# Interface mutations in a nanobody against a putative monodehydroascorbate reductase

The target was a putative monodehydroascorbate reductase (NADH) from Fabaceae.

Target sequence: MEGQEYLKKSKVIKIDSKKSWEHYISYATNQSYPVVVHFSAFWCVPSIQMNPFFQELASNYQDVLFLTLDVDEVKEIASKMEIKAIPTFLFLNGGTLVDKIVGANPDEIRKRVDHFIQSTPS

Starting nanobody, numbered sequentially rather than by an antibody scheme: EVQLVESGGGLVQPGRSLTLSCAASGFTFIGKLVGWYRQAPGKQRELVAAIWSSSKKYADSVKGRFTISRDNAKNSIYLQMNSLRPEDTALYYCAALDTDTGNVYWGQGTQVTVSS

Modelled complex:
């Protein structure tokens, strides 16, 4: 119960460190939660403009963990995940990358979230 | 209610310097992401320099030549542009980004023209 108070599924969680990233990815892997990650940067206007849309997704898809991070704050993670452009949205299931969208396209992202949830890979 | 006003643009010869200023009203730069963007004719608007908290970001094309700074007391940011090149010719915009709402506030722009 207290763990779910700290992990509000209807809310976008900001990742500001490698430790925080490892915590949420491990949590999602152990619980088999789908994860969508928004790789952003504070200087990137299209990324910042996607924030209210991403919060809307988190509010509508409460069985999915929505994470956001700034590639300049957590450069090691962005490099490890091979992020070459921003915004980029990664879709993870059980810790495994299953889809990737580059660019700020709300309609395409919503379609793929719908697909992601309906398609439960095993 | 938010207003960003740029100043300091002009026509200069290559190799010269300019300082751009941006003053905000109805909005405080403290704790906010602010910066300079530019758009040359026929091109997309691109980042020049941004400042957030203690972090700064510069476009590769201006590193070592341009410096962004902030004066919280005057609610202003500045862009010191040294060793100007013809390729720096563009309309320069001040911008403030509200990450909580996703709103981006733009100034009207100040023209910088670098020509012999």
């Amino acid at each position: 119960m207290e763990g779910q108070e700290y992990l509000k599924k209807s809310k976008v969680i900001k990742i500001d460190s490698k430790k925080s990233w490892e915590h949420y990815i491990s949590y999602a892997t152990n619980q088999s939660y789908p994860v969508v990650v928004h790789f952003s940067a504070f200087w990137c206007v299209p990324s910042i403009q996607m924030n209210p849309f991403f919060q809307e997704l988190a509010s509508n898809y409460q069985d999915v963990l929505f994470l956001t991070l700034d590639v300049d704050e957590v450069k090691e993670i962005a490099s490890k995940m091979e992020i070459k452009a921003i915004p980029t949205f990664l879709f993870l299931n059980g810790g495994t990358l299953v889809d990737k969208i580059v660019g700020a396209n709300p309609d395409e992202i919503r379609k793929r979230v719908d697909h992601f949830i309906q398609s439960t890979p095993s | 209610e938010v207003q960003l006003v740029e100043s300091g643009g002009g026509l200069v010869q290559p190799g010269r310097s300019l300082t751009l200023s941006c003053a905000a009203s109805g909005f405080t730069f403290i704790g906010k992401l602010v910066g300079w963007y530019r758009q040359a004719p026929g091109k997309q608007r691109e980042l020049v320099a941004a400042i957030w908290s203690s972090s700064k970001k510069y476009a590769d094309s201006v590193k070592g030549r341009f410096t962004i700074s902030r004066d919280n007391a005057k609610n202003s940011i500045y862009l010191q542009m040294n060793s100007l090149r013809p390729e720096d010719t563009a309309l320069y915009y001040c911008a403030a980004l509200d990450t909580d709402t996703g709103n981006v506030y733009w100034g009207q722009g100040t023209q910088v023209t670098v020509s012999s």

All structures and binding effects described here were predicted by computation, and none was measured.

## CDR2 and CDR3 across the target face

Step 1 introduced Ala50Tyr+Thr99Tyr into the starting nanobody, the initial reference. Ala50 grazed target Phe42 and Trp43, while Thr99 rested on target Ile48 and hydrogen-bonded through its backbone to Asn51. Predicted affinity turned out far lower. No reliable binding pose emerged, possibly because one or both bulky tyrosines lacked room.

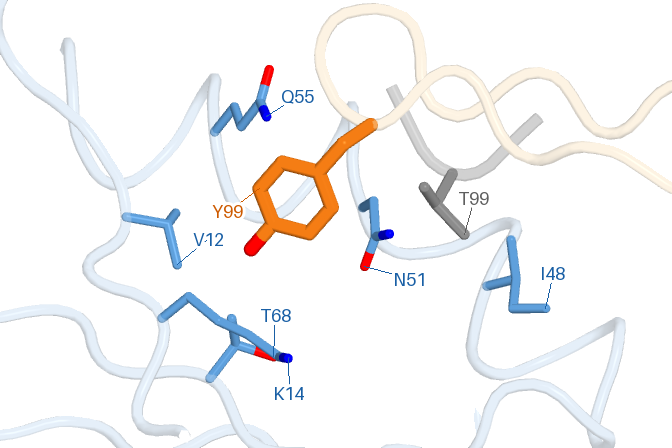
Thr99Tyr is shown near target Lys14, Ile48 and Asn51, with the old side chain gray, the new one orange and target residues blue. Dashes in these pictures mark polar contacts in a single prediction; the text goes by what most predictions agree on, which may be fewer bonds.

Step 2, Lys57His, replaced a CDR2 lysine lying against target Trp43. Incorporating it was predicted to reduce affinity sharply. The complex could not be modelled with confidence, suggesting that the shorter, mostly neutral histidine could not supply lysine's reach or charge.

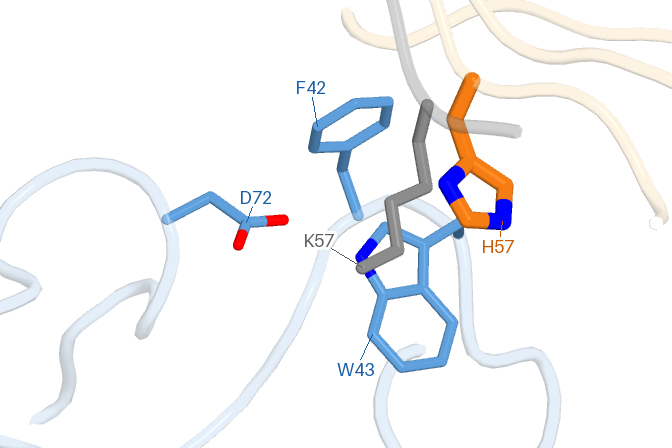
Lys57His is shown with target Phe42, Trp43 and Asp72.

Step 3 tested Ile51Met+Gly102Asn. Ile51 in CDR2 lightly brushed target Phe42, as Gly102 in CDR3 did target Ile48, Gln49 and Pro52. Modelling indicated that the variant may well bind far less tightly than the reference. It had no dependable pose from which to assign a cause.

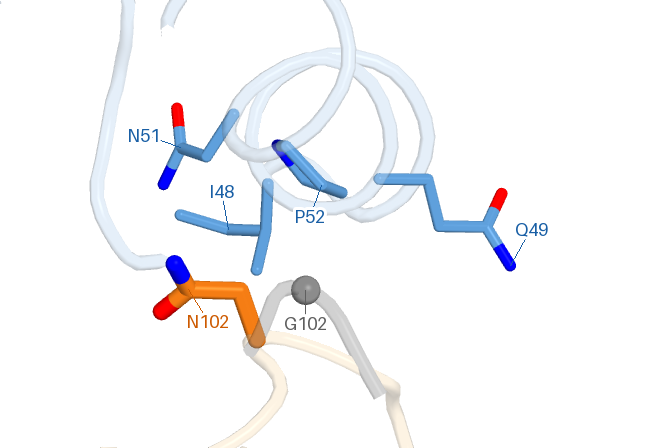
Gly102Asn is overlaid on the earlier design's pose beside target Ile48, Gln49 and Pro52.

In step 4, Lys57Trp+Leu97Phe altered the lysine on target Trp43 and a CDR3 leucine against target Val45 and Ile48. Much weaker binding than the reference's was expected. No convincing pose was found, perhaps because rigid rings fitted poorly where more flexible chains had been.

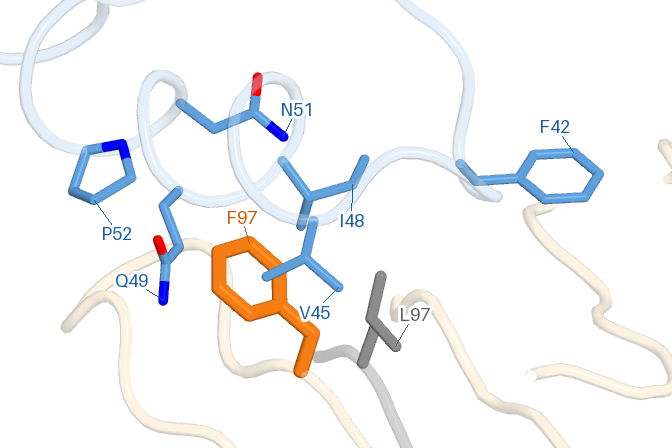
Leu97Phe is shown with target Phe42, Val45 and Ile48.

Step 5, Ser55Arg+Gly102Ser, changed a CDR2 serine contacting target Phe42 and the glycine skimming target Ile48, Gln49 and Pro52. Computed affinity came out far lower. The nanobody could not be placed reliably, leaving each mutation's role unresolved.

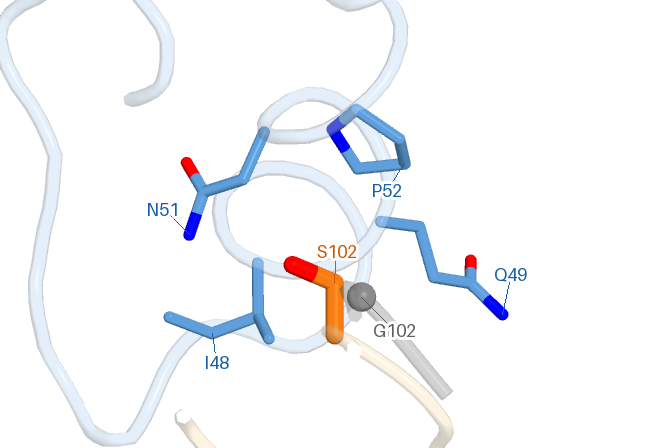
Gly102Ser is overlaid on the earlier design's pose beside target Ile48, Gln49 and Pro52.

Step 6, Ser55Arg+Lys56Ile, changed the same serine and a neighbouring lysine with no steady target contact. Incorporating the pair was predicted to boost affinity, and it became the reference. Arg55 kept the contact with target Phe42 and formed a salt bridge to target Asp70. Binder Ile56 only grazed that phenylalanine, while binder Lys57 now lay against it. The charge pairing plausibly helped, which would make Gly102Ser the likelier liability in step 5, although none of these mutations was tested alone.

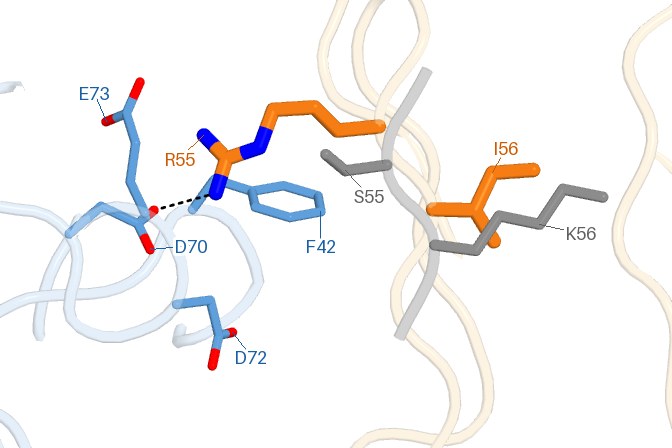
Ser55Arg+Lys56Ile is shown with target Phe42, Asp70, Asp72 and Glu73.

## Contacts around target Trp43 and Asn51

Step 7 introduced Ala50Trp+Ile51Met. In the reference, Ala50 sat against target Trp43 and Ile51 scarcely reached target Phe42. The variant was expected to bind much more weakly. It had no reliable pose, as with tyrosine at position 50, which suggested crowding, though Ile51Met could also have contributed.

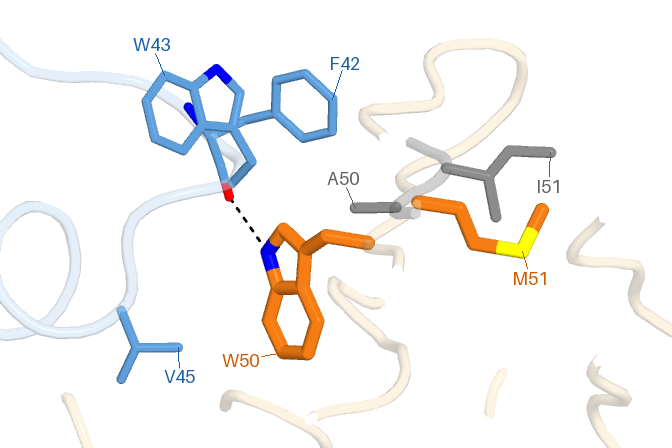
Ala50Trp+Ile51Met is shown with target Phe42, Trp43 and Val45.

Step 8 tested Ser53Asp+Thr99Lys. Ser53 made no lasting target contact, whereas Thr99 touched target Ile48 and bonded through its backbone to Asn51. By prediction, the variant may well bind more tightly than the reference, which it replaced. Asp53 also lacked a steady contact, and Lys99 kept the hydrogen bond but lost the packing. These contacts did not explain the gain.

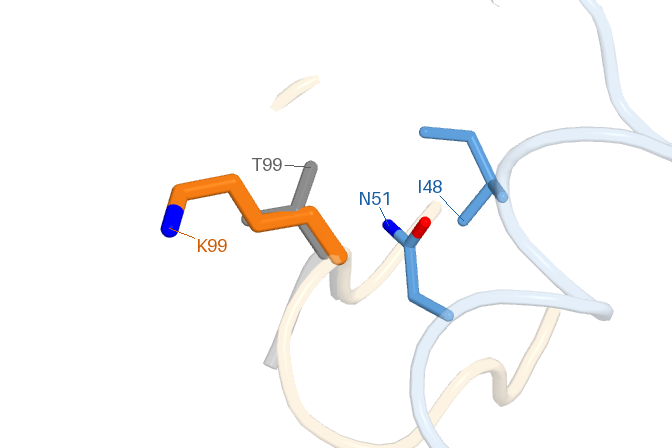
Thr99Lys is shown with target Ile48 and Asn51.

Step 9, Ala50Val, enlarged an alanine that now rested on both Phe42 and Trp43 of the target. Predicted affinity turned out far lower. Valine touched the same rings, so no lost contact accounted for this. Its branched side chain may have been too large for a space suited to a methyl group.

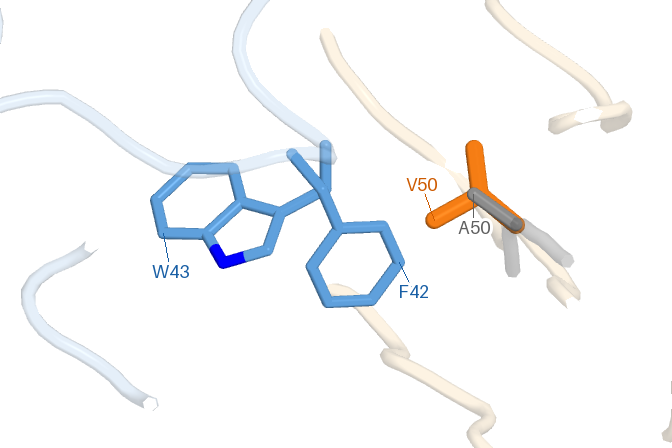
Ala50Val is shown with target Phe42 and Trp43.

In step 10, Ala50Gly+Leu97Ile removed that methyl group and reshaped the leucine on target Val45 and Ile48. Incorporating both was predicted to reduce affinity greatly. No dependable pose remained. Glycine may have left a gap, or isoleucine's branching may have disturbed the hydrophobic fit.

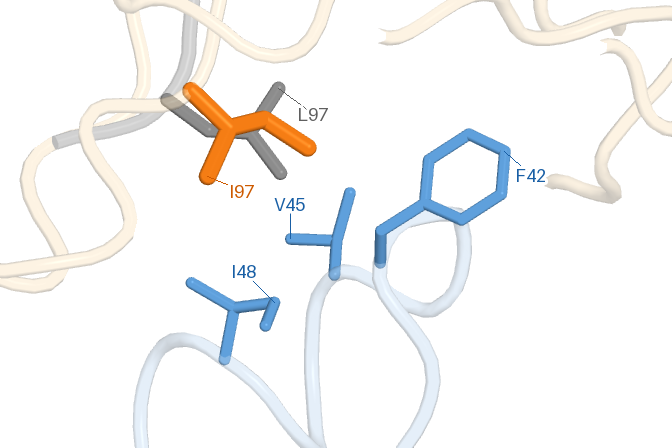
Leu97Ile is shown with target Phe42, Val45 and Ile48.

Step 11, Lys99Ile, changed a residue whose backbone bonded to target Asn51. Taken alone, this variant may well bind as tightly as the reference, according to the model, and lysine was retained. The hydrogen bond persisted, presumably because a backbone interaction depends little on the side chain.

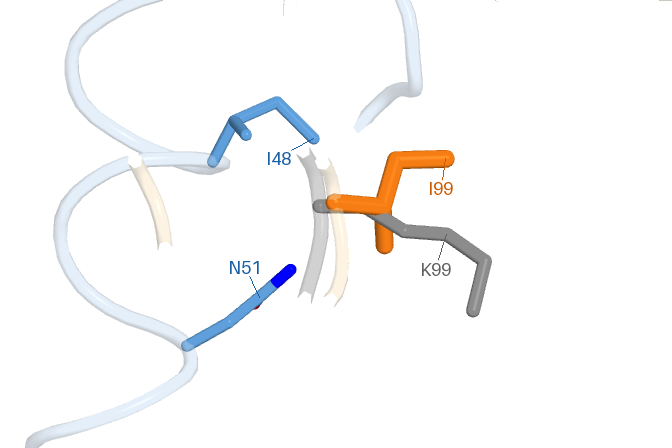
Lys99Ile is shown with target Ile48 and Asn51.

Step 12 examined Gly102Asn by itself, at the glycine lightly touching target Ile48, Gln49 and Pro52. Far weaker binding than the reference's was expected. Asn102 pressed against target Pro52, while binder Ala50 lost its packing with target Trp43 and binder Lys99 its bond to target Asn51. A side chain here probably shifted the nanobody, or the loop needed glycine's backbone freedom.

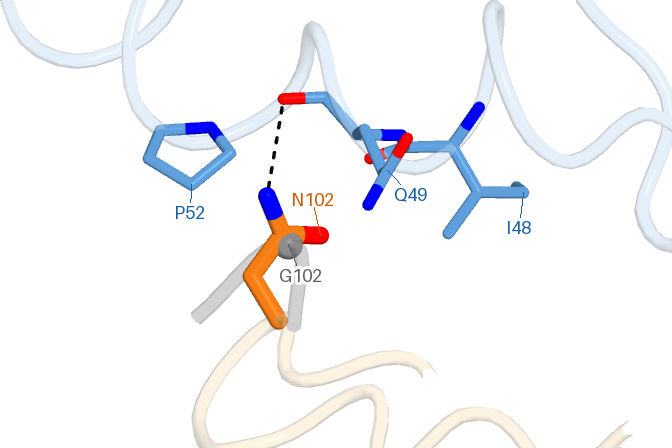
Gly102Asn is shown with target Ile48, Gln49 and Pro52.

## The surroundings of target Phe42

Step 13, Leu33Ser, replaced a CDR1 leucine lying against target Phe42. Computed affinity came out higher, and the variant became the reference. Ser33 still touched that residue and added a hydrogen bond to its backbone. Binder Leu97 also gained contact with target Trp43, and binder Lys99 with target Ile48. The small hydroxyl side chain likely allowed a closer fit while satisfying a polar group that leucine could not.

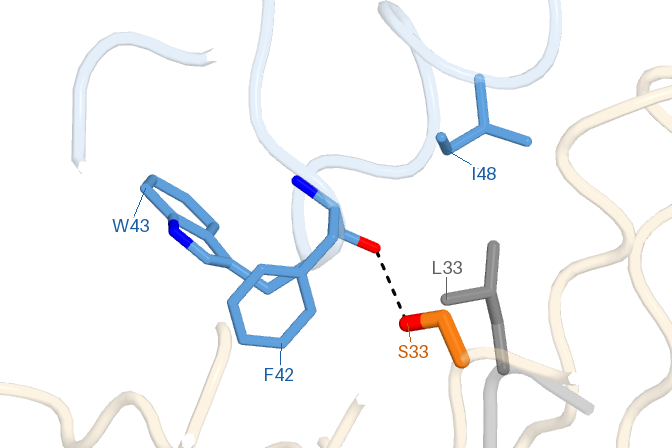
Leu33Ser is shown with target Phe42, Trp43 and Ile48.

Step 14 tested Lys57Trp+Lys99Met. Lys57 lay along target Phe42 and Trp43 and formed a salt bridge with Asp72. Lys99 contacted target Ile48 and Asn51, close to the like charge of target Lys14. Incorporating the pair was predicted to reduce affinity. Trp57 kept the aromatic contacts without the salt bridge, and Met99 shed the charge, kept its other contacts and reached target Phe42. Binder Gly102 gained a backbone bond to target Gln49, but binder Tyr37 lost its hold on target Trp43 and Val45, and binder Leu97 parted from that tryptophan. The losses apparently outweighed the gains, consistent with the earlier replacements of Lys57.

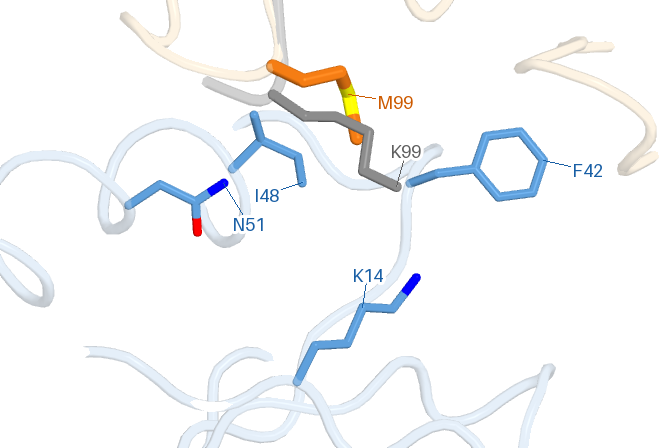
Lys99Met is shown with target Lys14, Phe42, Ile48 and Asn51.

Step 15, Trp52Gln, changed a CDR2 tryptophan resting on target Phe42. The prediction was that this variant may well bind as tightly as the reference, and tryptophan stayed. Gln52 maintained the contact, although binder Lys99 no longer packed against target Ile48. An aromatic ring therefore seemed dispensable at position 52.

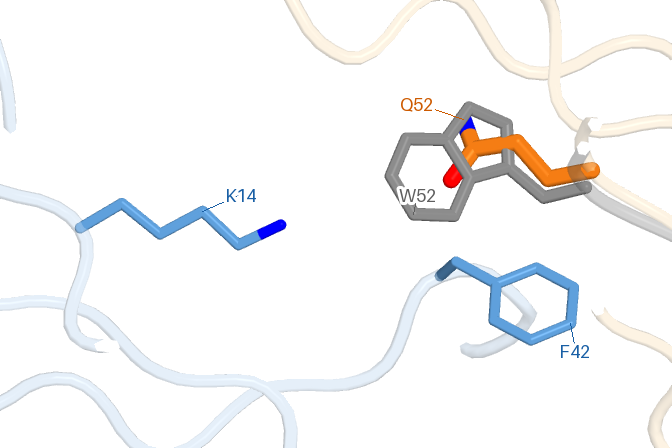
Trp52Gln is shown with target Lys14 and Phe42.

## CDR3 along the target's helical surface

Step 16 introduced Gly102Ile+Val104Ile. Gly102 skimmed target Ile48, Gln49 and Pro52, and Val104 sat against target Val45 and Gln49. The variant was expected to bind far more weakly than the reference. Ile102 met target Pro52, while Ile104 retained only target Gln49. The salt bridges to target Asp70 and Asp72 disappeared, as did binder Leu97's contact with target Trp43. As in step 12, added bulk probably displaced the nanobody, though Val104Ile may have shared responsibility.

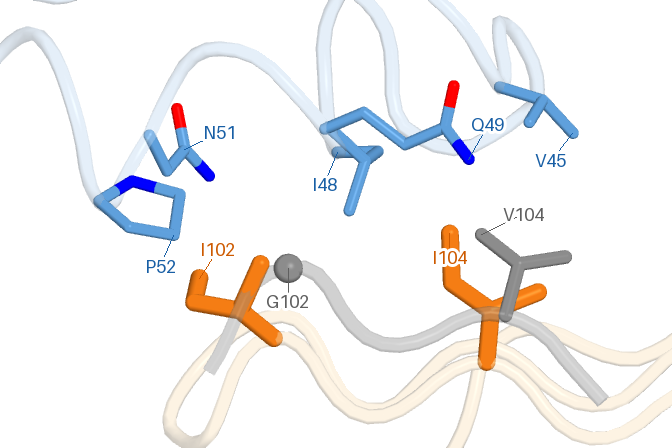
Gly102Ile+Val104Ile is shown with target Val45, Ile48, Gln49 and Pro52.

## The whole interface

The best design came from step 13 and carried Leu33Ser+Ser53Asp+Ser55Arg+Lys56Ile+Thr99Lys. Its interface was modelled with confidence, and its predicted binding was far stronger than the starting nanobody's.

Final sequence: EVQLVESGGGLVQPGRSLTLSCAASGFTFIGKSVGWYRQAPGKQRELVAAIWDSRIKYADSVKGRFTISRDNAKNSIYLQMNSLRPEDTALYYCAALDKDTGNVYWGQGTQVTVSS

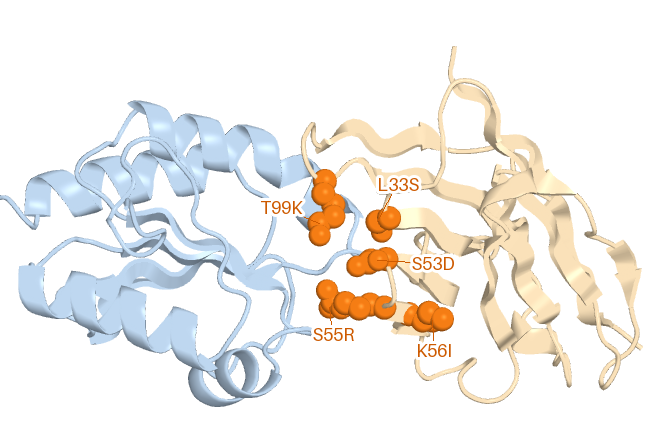
The final complex is shown with the target pale blue, the binder pale orange and side chains differing from the start as orange spheres.

The predictions favored a binder fitted closely around the target's hydrophobic Phe42, Trp43, Val45 and Ile48. Nonpolar binder residues Leu47, Ala50, Leu97, Val104 and Trp106 covered this patch together with Trp52, while binder Ser33 and Tyr37 hydrogen-bonded to its backbone. Long, positively charged side chains at binder positions 55 and 57 suited target Asp70 and Asp72. Position 52 tolerated glutamine, and position 99, bonded through its backbone to target Asn51, accepted lysine or isoleucine.

The predictions disfavored enlarging binder Ala50, replacing Lys57 or giving Gly102 a side chain, each of which was costly as a single mutation. Changes to binder Ile51, Leu97 and Val104, and glycine at position 50, appeared only in unfavorable pairs, so the evidence against them was less direct.